# Edits to a minibinder against phylloplanin

The target was phylloplanin from *Fraxinus pennsylvanica*, possibly a single domain of the protein.

Target sequence: MALSIADATILPDPIIGPVTVIINGTLYCTVNGGLGVNGSATPAFTDALVQLRCRERTVVVASAITNSTGMFAINFRPSPLIFVGLIGGSCQLRVATPLVRCNSTLPSDRFLVSTGLRSRGTAFSGTSITVNIVPDGFTLSAQN

Starting binder: QFLFNFRAASDPDEAMNVYIAFFFQAEDSSTKKAIKKRFKKAKKYFKKKGKDVTDLEEILKALD

Predicted starting complex, target first:
């Protein structure tokens, strides 16, 4: 033991925590998951399973289901390794539900994956810290 | 400069996440450098105690 009871405290300033990550987005029934030529009339990709995958990309860290307007929110408390990886670009969203489920004319053997994840900002609420992350966009995976 | 002590934390993962959040929020290089220095000190301390520091090494790479 290097120090006394004071060593049990990592945060000598006001107590702040926990740190929560919220990843938000909206999915539409198009080949890139975005709005089509009909703009706001584009059908939403409802009830789609969105997974956050990190570290070798077979590990699902968190997930969410899109609502009736195609919106999803992944909300979780990361480990430090996941947190730095998420900000550093080693994580990706994968829409595990194929586009054919919402439009039979769309590909059945490929899945939407995020093209990048970026921080939108950090907010403090009481003792809580929230890091807001959004995808830059989606594209179809090259192969299953 | 913030004075944080990783050596005695009751929840070191939450403390690390607070430091990581502040690192990416900080706009000035001196705050970023101070936070990196705290992680380097924590690594040195745990290495002396014979602890596995692989995770800390990965975190430090991401803070570069």
């Amino acid at each position: 033991m290097a120090l006394s009871i004071a060593d049990a405290t990592i945060l000598p300033d006001p107590i702040i925590g926990p740190v929560t990550v919220i990843i938000n987005g909206t999915l539409y029934c198009t080949v890139n998951g975005g709005l089509g030529v009909n703009g706001s009339a584009t059908p939403a990709f409802t009830d789609a399973l969105v997974q956050l995958r990190c570290r070798e990309r077979t590990v699902v860290v968190a997930s969410a289901i899109t609502n009736s307007t195609g919106m999803f929110a992944i909300n979780f408390r990361p480990s430090p390794l996941i947190f730095v990886g998420l900000i550093g670009g080693s994580c990706q969203l994968r829409v595990a539900t194929p586009l054919v489920r919402c439009n039979s004319t769309l590909p059945s053997d490929r899945f939407l994956v995020s093209t990048g994840l970026r921080s939108r900002g950090t907010a403090f609420s009481g003792t809580s810290i929230t890091v807001n992350i959004v995808p830059d966009g989606f594209t179809l995976s090259a192969q299953n | 400069q913030f004075l944080f002590n990783f050596r005695a934390a009751s929840d070191p993962d939450e403390a690390m996440n607070v430091y990581i959040a502040f690192f990416f929020q900080a706009e000035d290089s001196s705050t970023k450098k101070a936070i990196k220095k705290r992680f380097k000190k924590a690594k040195k301390y745990f290495k002396k105690k014979g602890k596995d520091v692989t995770d800390l090494e990965e975190i430090l790479k991401a803070l570069d």

All structures and effects described here were computed, and none was measured in an experiment.

## The hydrophobic face of helix 1

The first design, F24Y, was predicted to bind about as tightly as the starting binder. The pose moved, but tyrosine lay against target I87 just as phenylalanine had. The added hydroxyl made no new contact, and F24 was kept.

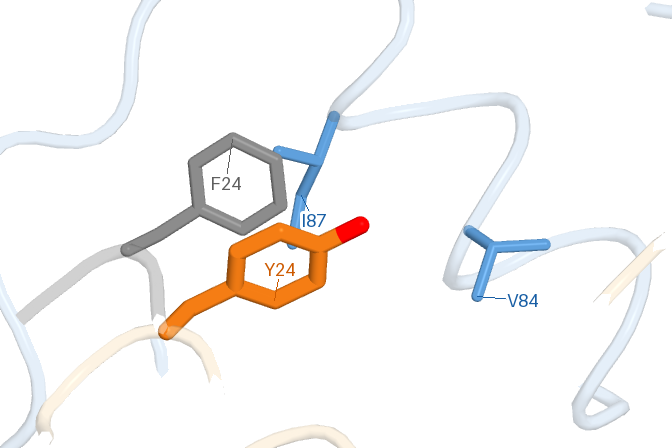
F24Y near target V84 and I87, with the old side chain in gray, the new one in orange and the target's residues in blue. These views use one predicted model apiece and draw its polar contacts as dashes; the text counts only contacts that most of the models share.

With A21L, the binder was predicted to bind more tightly. Alanine had reached only target F83, whereas leucine also met T122 and V131, probably filling a largely nonpolar space between the target's helix and strands. As the binder resettled, its F24 gained target G88 and its F22 left target F124. This became the best design so far.

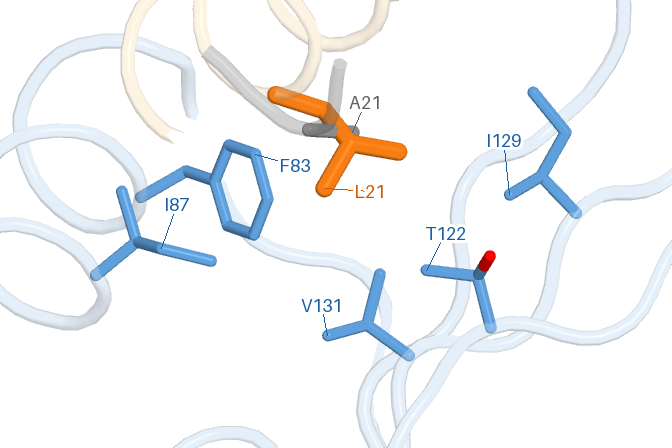
A21L among target F83, I87, T122, I129 and V131.

I20V+L21I, added to that design, was predicted to bind more weakly. The shorter valine kept target F83 and V84 but lost P80, while isoleucine, which branches nearer the backbone than leucine, kept F83 and V131 but lost T122. Binder F24 also slipped off target V84. Thinner hydrophobic packing was a plausible cause, although neither edit was tested alone. Both were discarded.

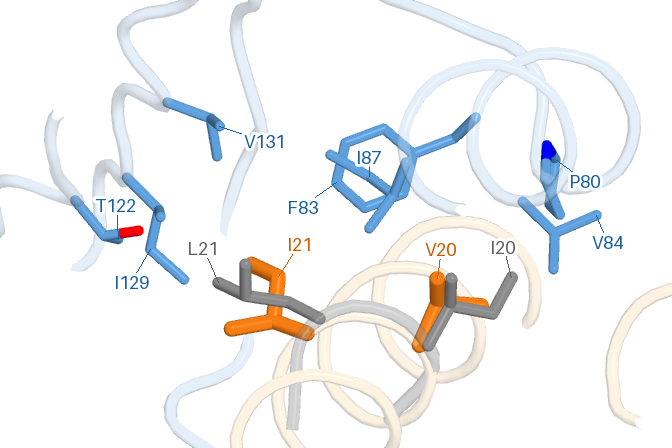
I20V+L21I with target P80, F83, V84, I87, T122, I129 and V131.

## Helix 2, the N-terminal loop and helix 1

S29K left predicted binding essentially unchanged. Neither serine nor lysine at this helix 2 position held a lasting contact with the target, so the new charge had no evident partner. The edit was not retained.

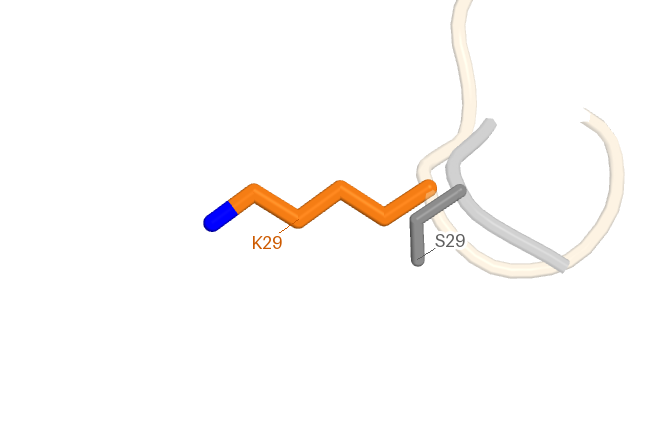
S29K, with no target residue near enough to be drawn.

The F2R+I20V design was predicted to bind much more weakly than the best design so far. In the binder's N-terminal loop, F2 had only grazed target D13, and arginine formed a salt bridge with it. Valine again lost target P80. At target T122, a hydrogen bond from binder Q25 replaced the contact from binder L21. Both weaker designs shared I20V, suggesting that isoleucine's reach to P80 mattered, but a cost from arginine could not be excluded. The pair was dropped.

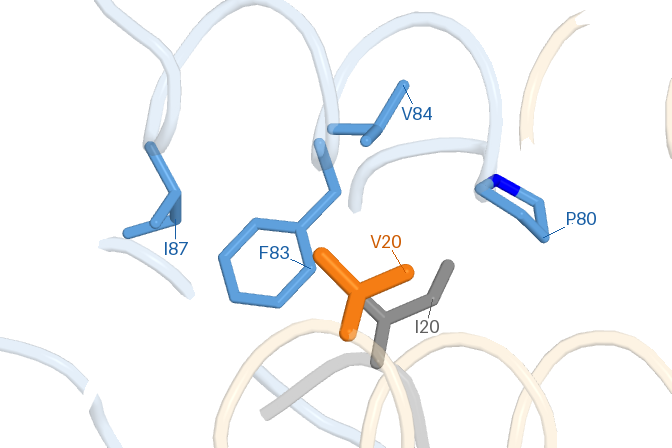
I20V beside target P80, F83, V84 and I87.

## Helix 3 and the target helix

I59L was predicted to bind more weakly and was set aside. Isoleucine had touched target P80, L81 and V84, and in the altered pose leucine met only P80 and V84. Since the two side chains are alike in size and hydrophobicity, the loss probably reflected shape and the missing L81 contact.

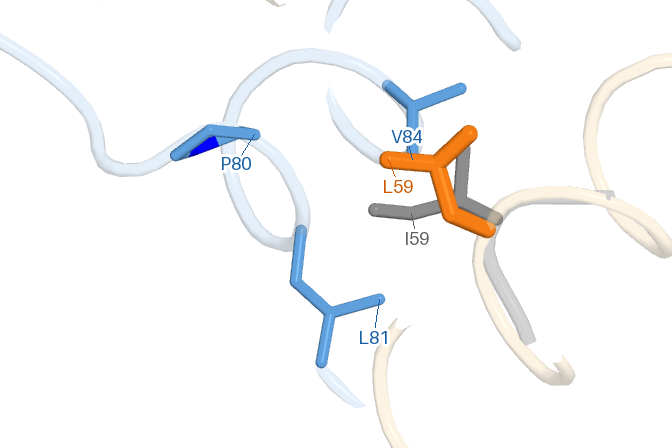
I59L with target P80, L81 and V84, the old binder laid onto the new pose.

For E58L, no clear change in binding was predicted. Leucine preserved the contact with target L81 but gave up glutamate's salt bridge to target R55, which therefore appeared dispensable. Binder Q25 again took over from L21 at target T122. E58 stayed.

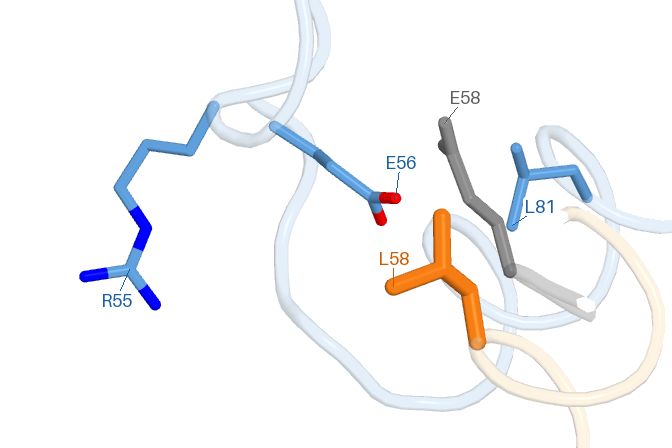
E58L near target R55, E56 and L81.

## Around the edges of the hydrophobic patch

The E14N design was predicted to bind about as well as the best design so far. Glutamate, early in helix 1, had rested on target P18 and formed a salt bridge with R77. Asparagine kept P18 and traded the bridge for hydrogen bonds to the backbone of target G17 and V19, an apparently even exchange. The switch from binder L21 to Q25 at target T122 recurred. The edit was not adopted.

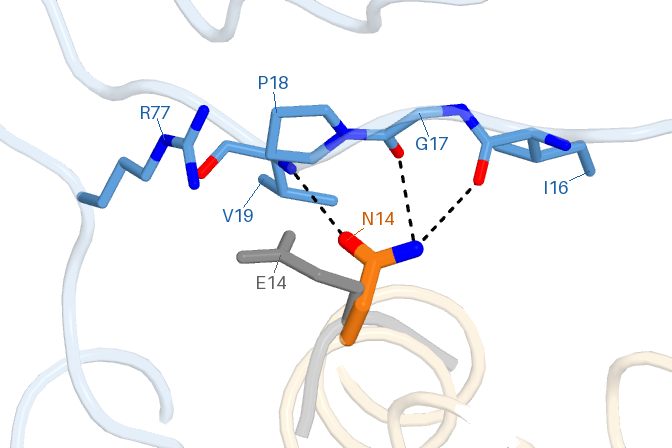
E14N with target I16, G17, P18, V19 and R77.

F2I also made no appreciable difference to predicted binding and was left out. Phenylalanine's faint contact with target D13 disappeared and isoleucine found no replacement, suggesting that the ring had contributed little.

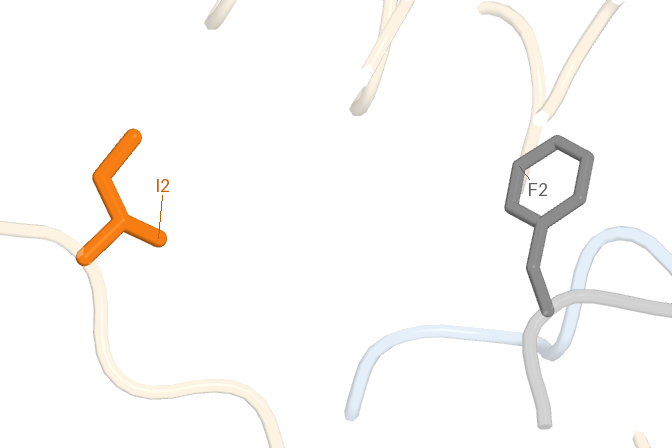
F2I, with the old binder laid onto the new pose and no target residue close enough to draw.

A62M+L63K was predicted to bind far more weakly. Both original helix 3 residues had lain against target V84. Methionine only brushed it, and lysine made no stable contact with the target. The pose changed, and binder E14, L21 and E58 lost their links to target P18, T122 and R55, respectively. Replacing a leucine with a charged residue may have disturbed the packing around V84, but its effect could not be separated from that of methionine. Neither edit was kept.

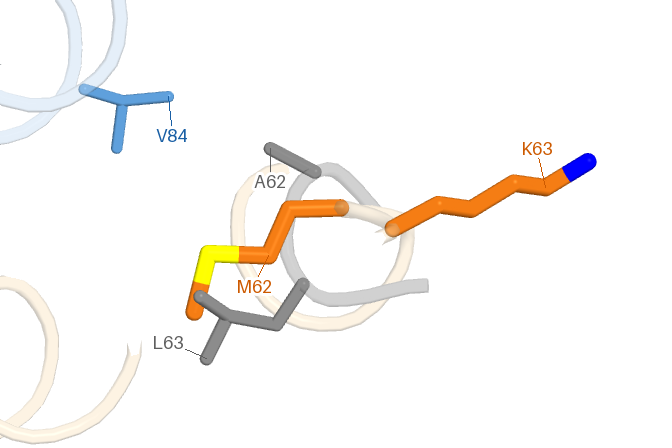
A62M+L63K near target V84, with the old binder laid onto the new pose.

Predicted binding held level with E14L+F24Y. Leucine lay against target G17 and P18 but could not form the R77 salt bridge. Tyrosine kept target I87 and G88 and lost V84, while binder I35 picked up target L11. These gains and losses may have offset one another, and the pair was not carried forward.

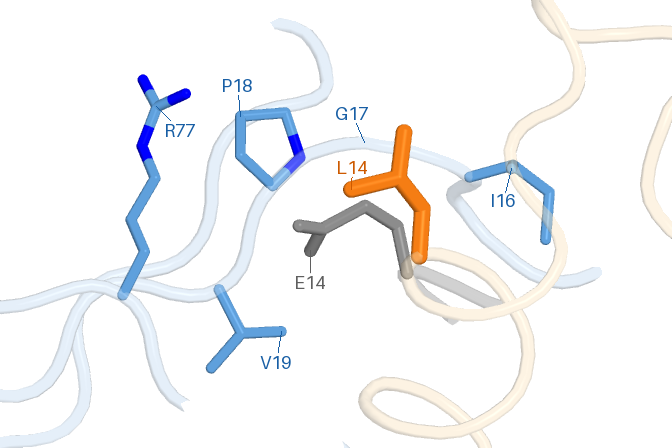
E14L beside target I16, G17, P18, V19 and R77.

The A34E design was likewise predicted to bind no more or less tightly, and A34 remained. Neither side chain at this helix 2 position engaged the target consistently. Binder Q25 once more displaced L21 at target T122, an exchange that evidently need not carry a penalty.

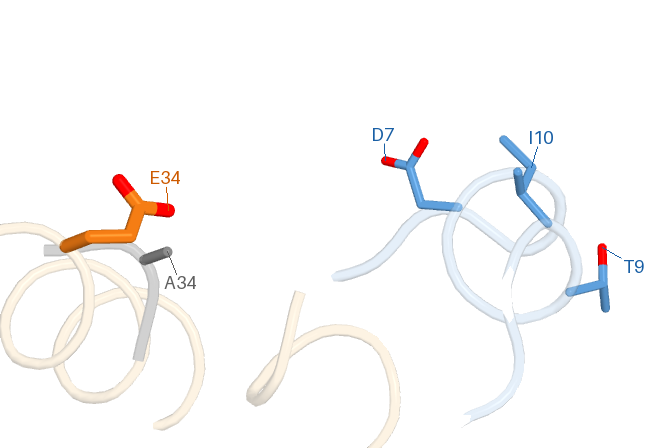
A34E near target D7, T9 and I10.

E14D+I59A was predicted to bind more tightly. Aspartate kept the contact with target P18 and the salt bridge to R77, and added a contact with G17 and a hydrogen bond to the V19 backbone. It thus combined asparagine's backbone bonding with glutamate's charge pairing. Alanine at binder position 59 lost target P80 but, unlike leucine, retained L81 along with V84.

In the new pose, binder L56 covered target P80, binder D55 met target L81, and binder D11 formed a second salt bridge to target R77, although binder L21 lost target T122. The two smaller side chains may have let the helices seat more snugly, but neither could be credited alone. Both joined A21L in the best design so far.

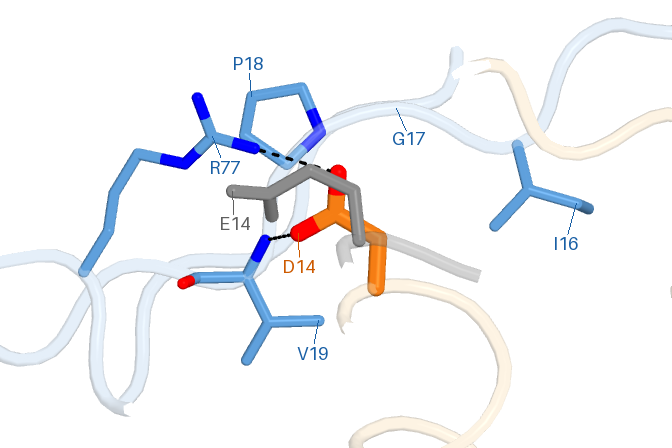
E14D with target I16, G17, P18, V19 and R77.

## The N-terminal loop and the two contacting helices

On this new background, F4L was predicted to bind about equally well. Leucine met target I16 as phenylalanine had, so an aromatic ring seemed unnecessary for this nonpolar contact. F4 was retained.

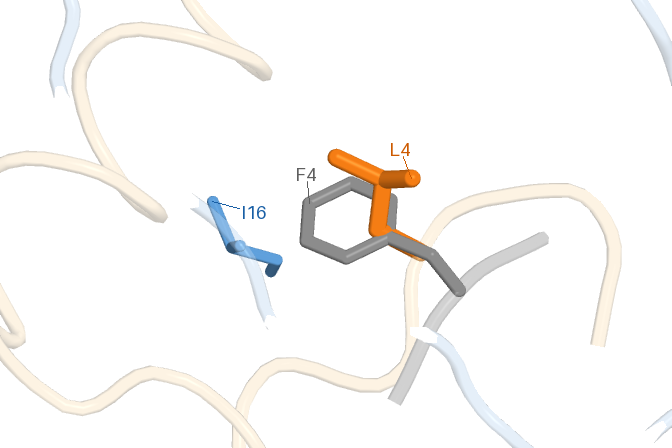
F4L against target I16, with the old binder laid onto the new pose.

No shift in predicted binding followed A8L. Alanine had skimmed target P14, I15 and I16, and the larger leucine settled against none of them. The edit was not taken up.

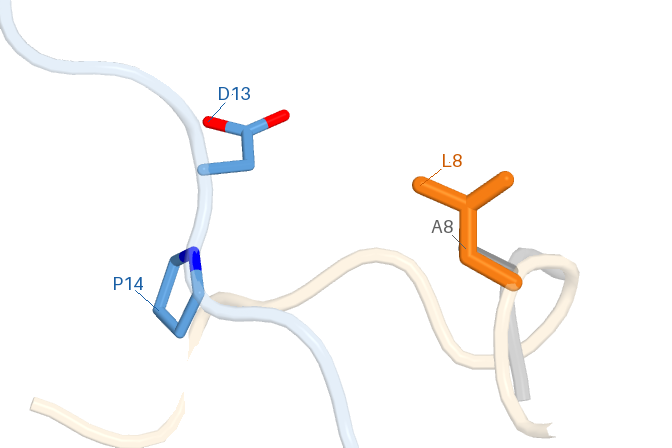
A8L near target D13 and P14.

L21N+A62K was predicted to bind about as tightly as the best design so far and did not replace it. Asparagine kept target F83, lost V131 and donated or accepted a hydrogen bond at T122, as did binder Q25. These polar contacts may have compensated for the lost packing. Lysine at binder position 62 still touched target V84, presumably through its hydrocarbon stem, showing that a long side chain could be accommodated there in this combination.

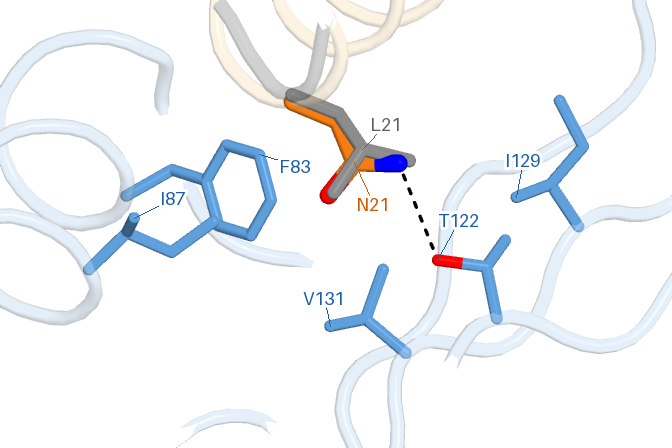
L21N among target F83, I87, T122, I129 and V131.

## What the predictions favored

The best design overall was A21L+E14D+I59A. It was predicted to bind much more tightly than the starting binder, and its interface was modelled with confidence.

Final binder: QFLFNFRAASDPDDAMNVYILFFFQAEDSSTKKAIKKRFKKAKKYFKKKGKDVTDLEEALKALD

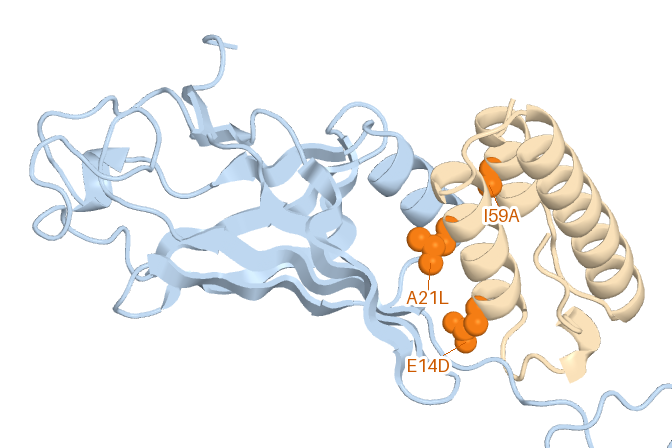
The final complex, with the target in pale blue, the binder in pale orange and the side chains that differ from the start as orange spheres.

The predictions favored nonpolar coverage of the target helix at P80, L81, F83, V84 and I87. Binder M16, I20, L21 and F24 supplied it from helix 1, and L56, A59 and A62 from helix 3. The unedited binder N17 lay against target V19, P80 and F83 and hydrogen-bonded to the P78 backbone. Binder position 21 did better with a side chain that reached past F83 toward the target's strands: leucine outperformed alanine, and asparagine was tolerated alongside A62K.

Beside this patch, the favored arrangement was a short acidic residue at binder position 14, meeting both target R77 and the V19 backbone, together with alanine at position 59. Binder position 4 accepted either phenylalanine or leucine against target I16.

The predictions argued against leucine at binder position 59, against A62M+L63K, and against both combinations that shortened I20 to valine. Extra charge on helix 2 and extra bulk at binder position 8 brought no predicted gain, and a salt bridge to target D13 or R55 was a poor guide to the outcome.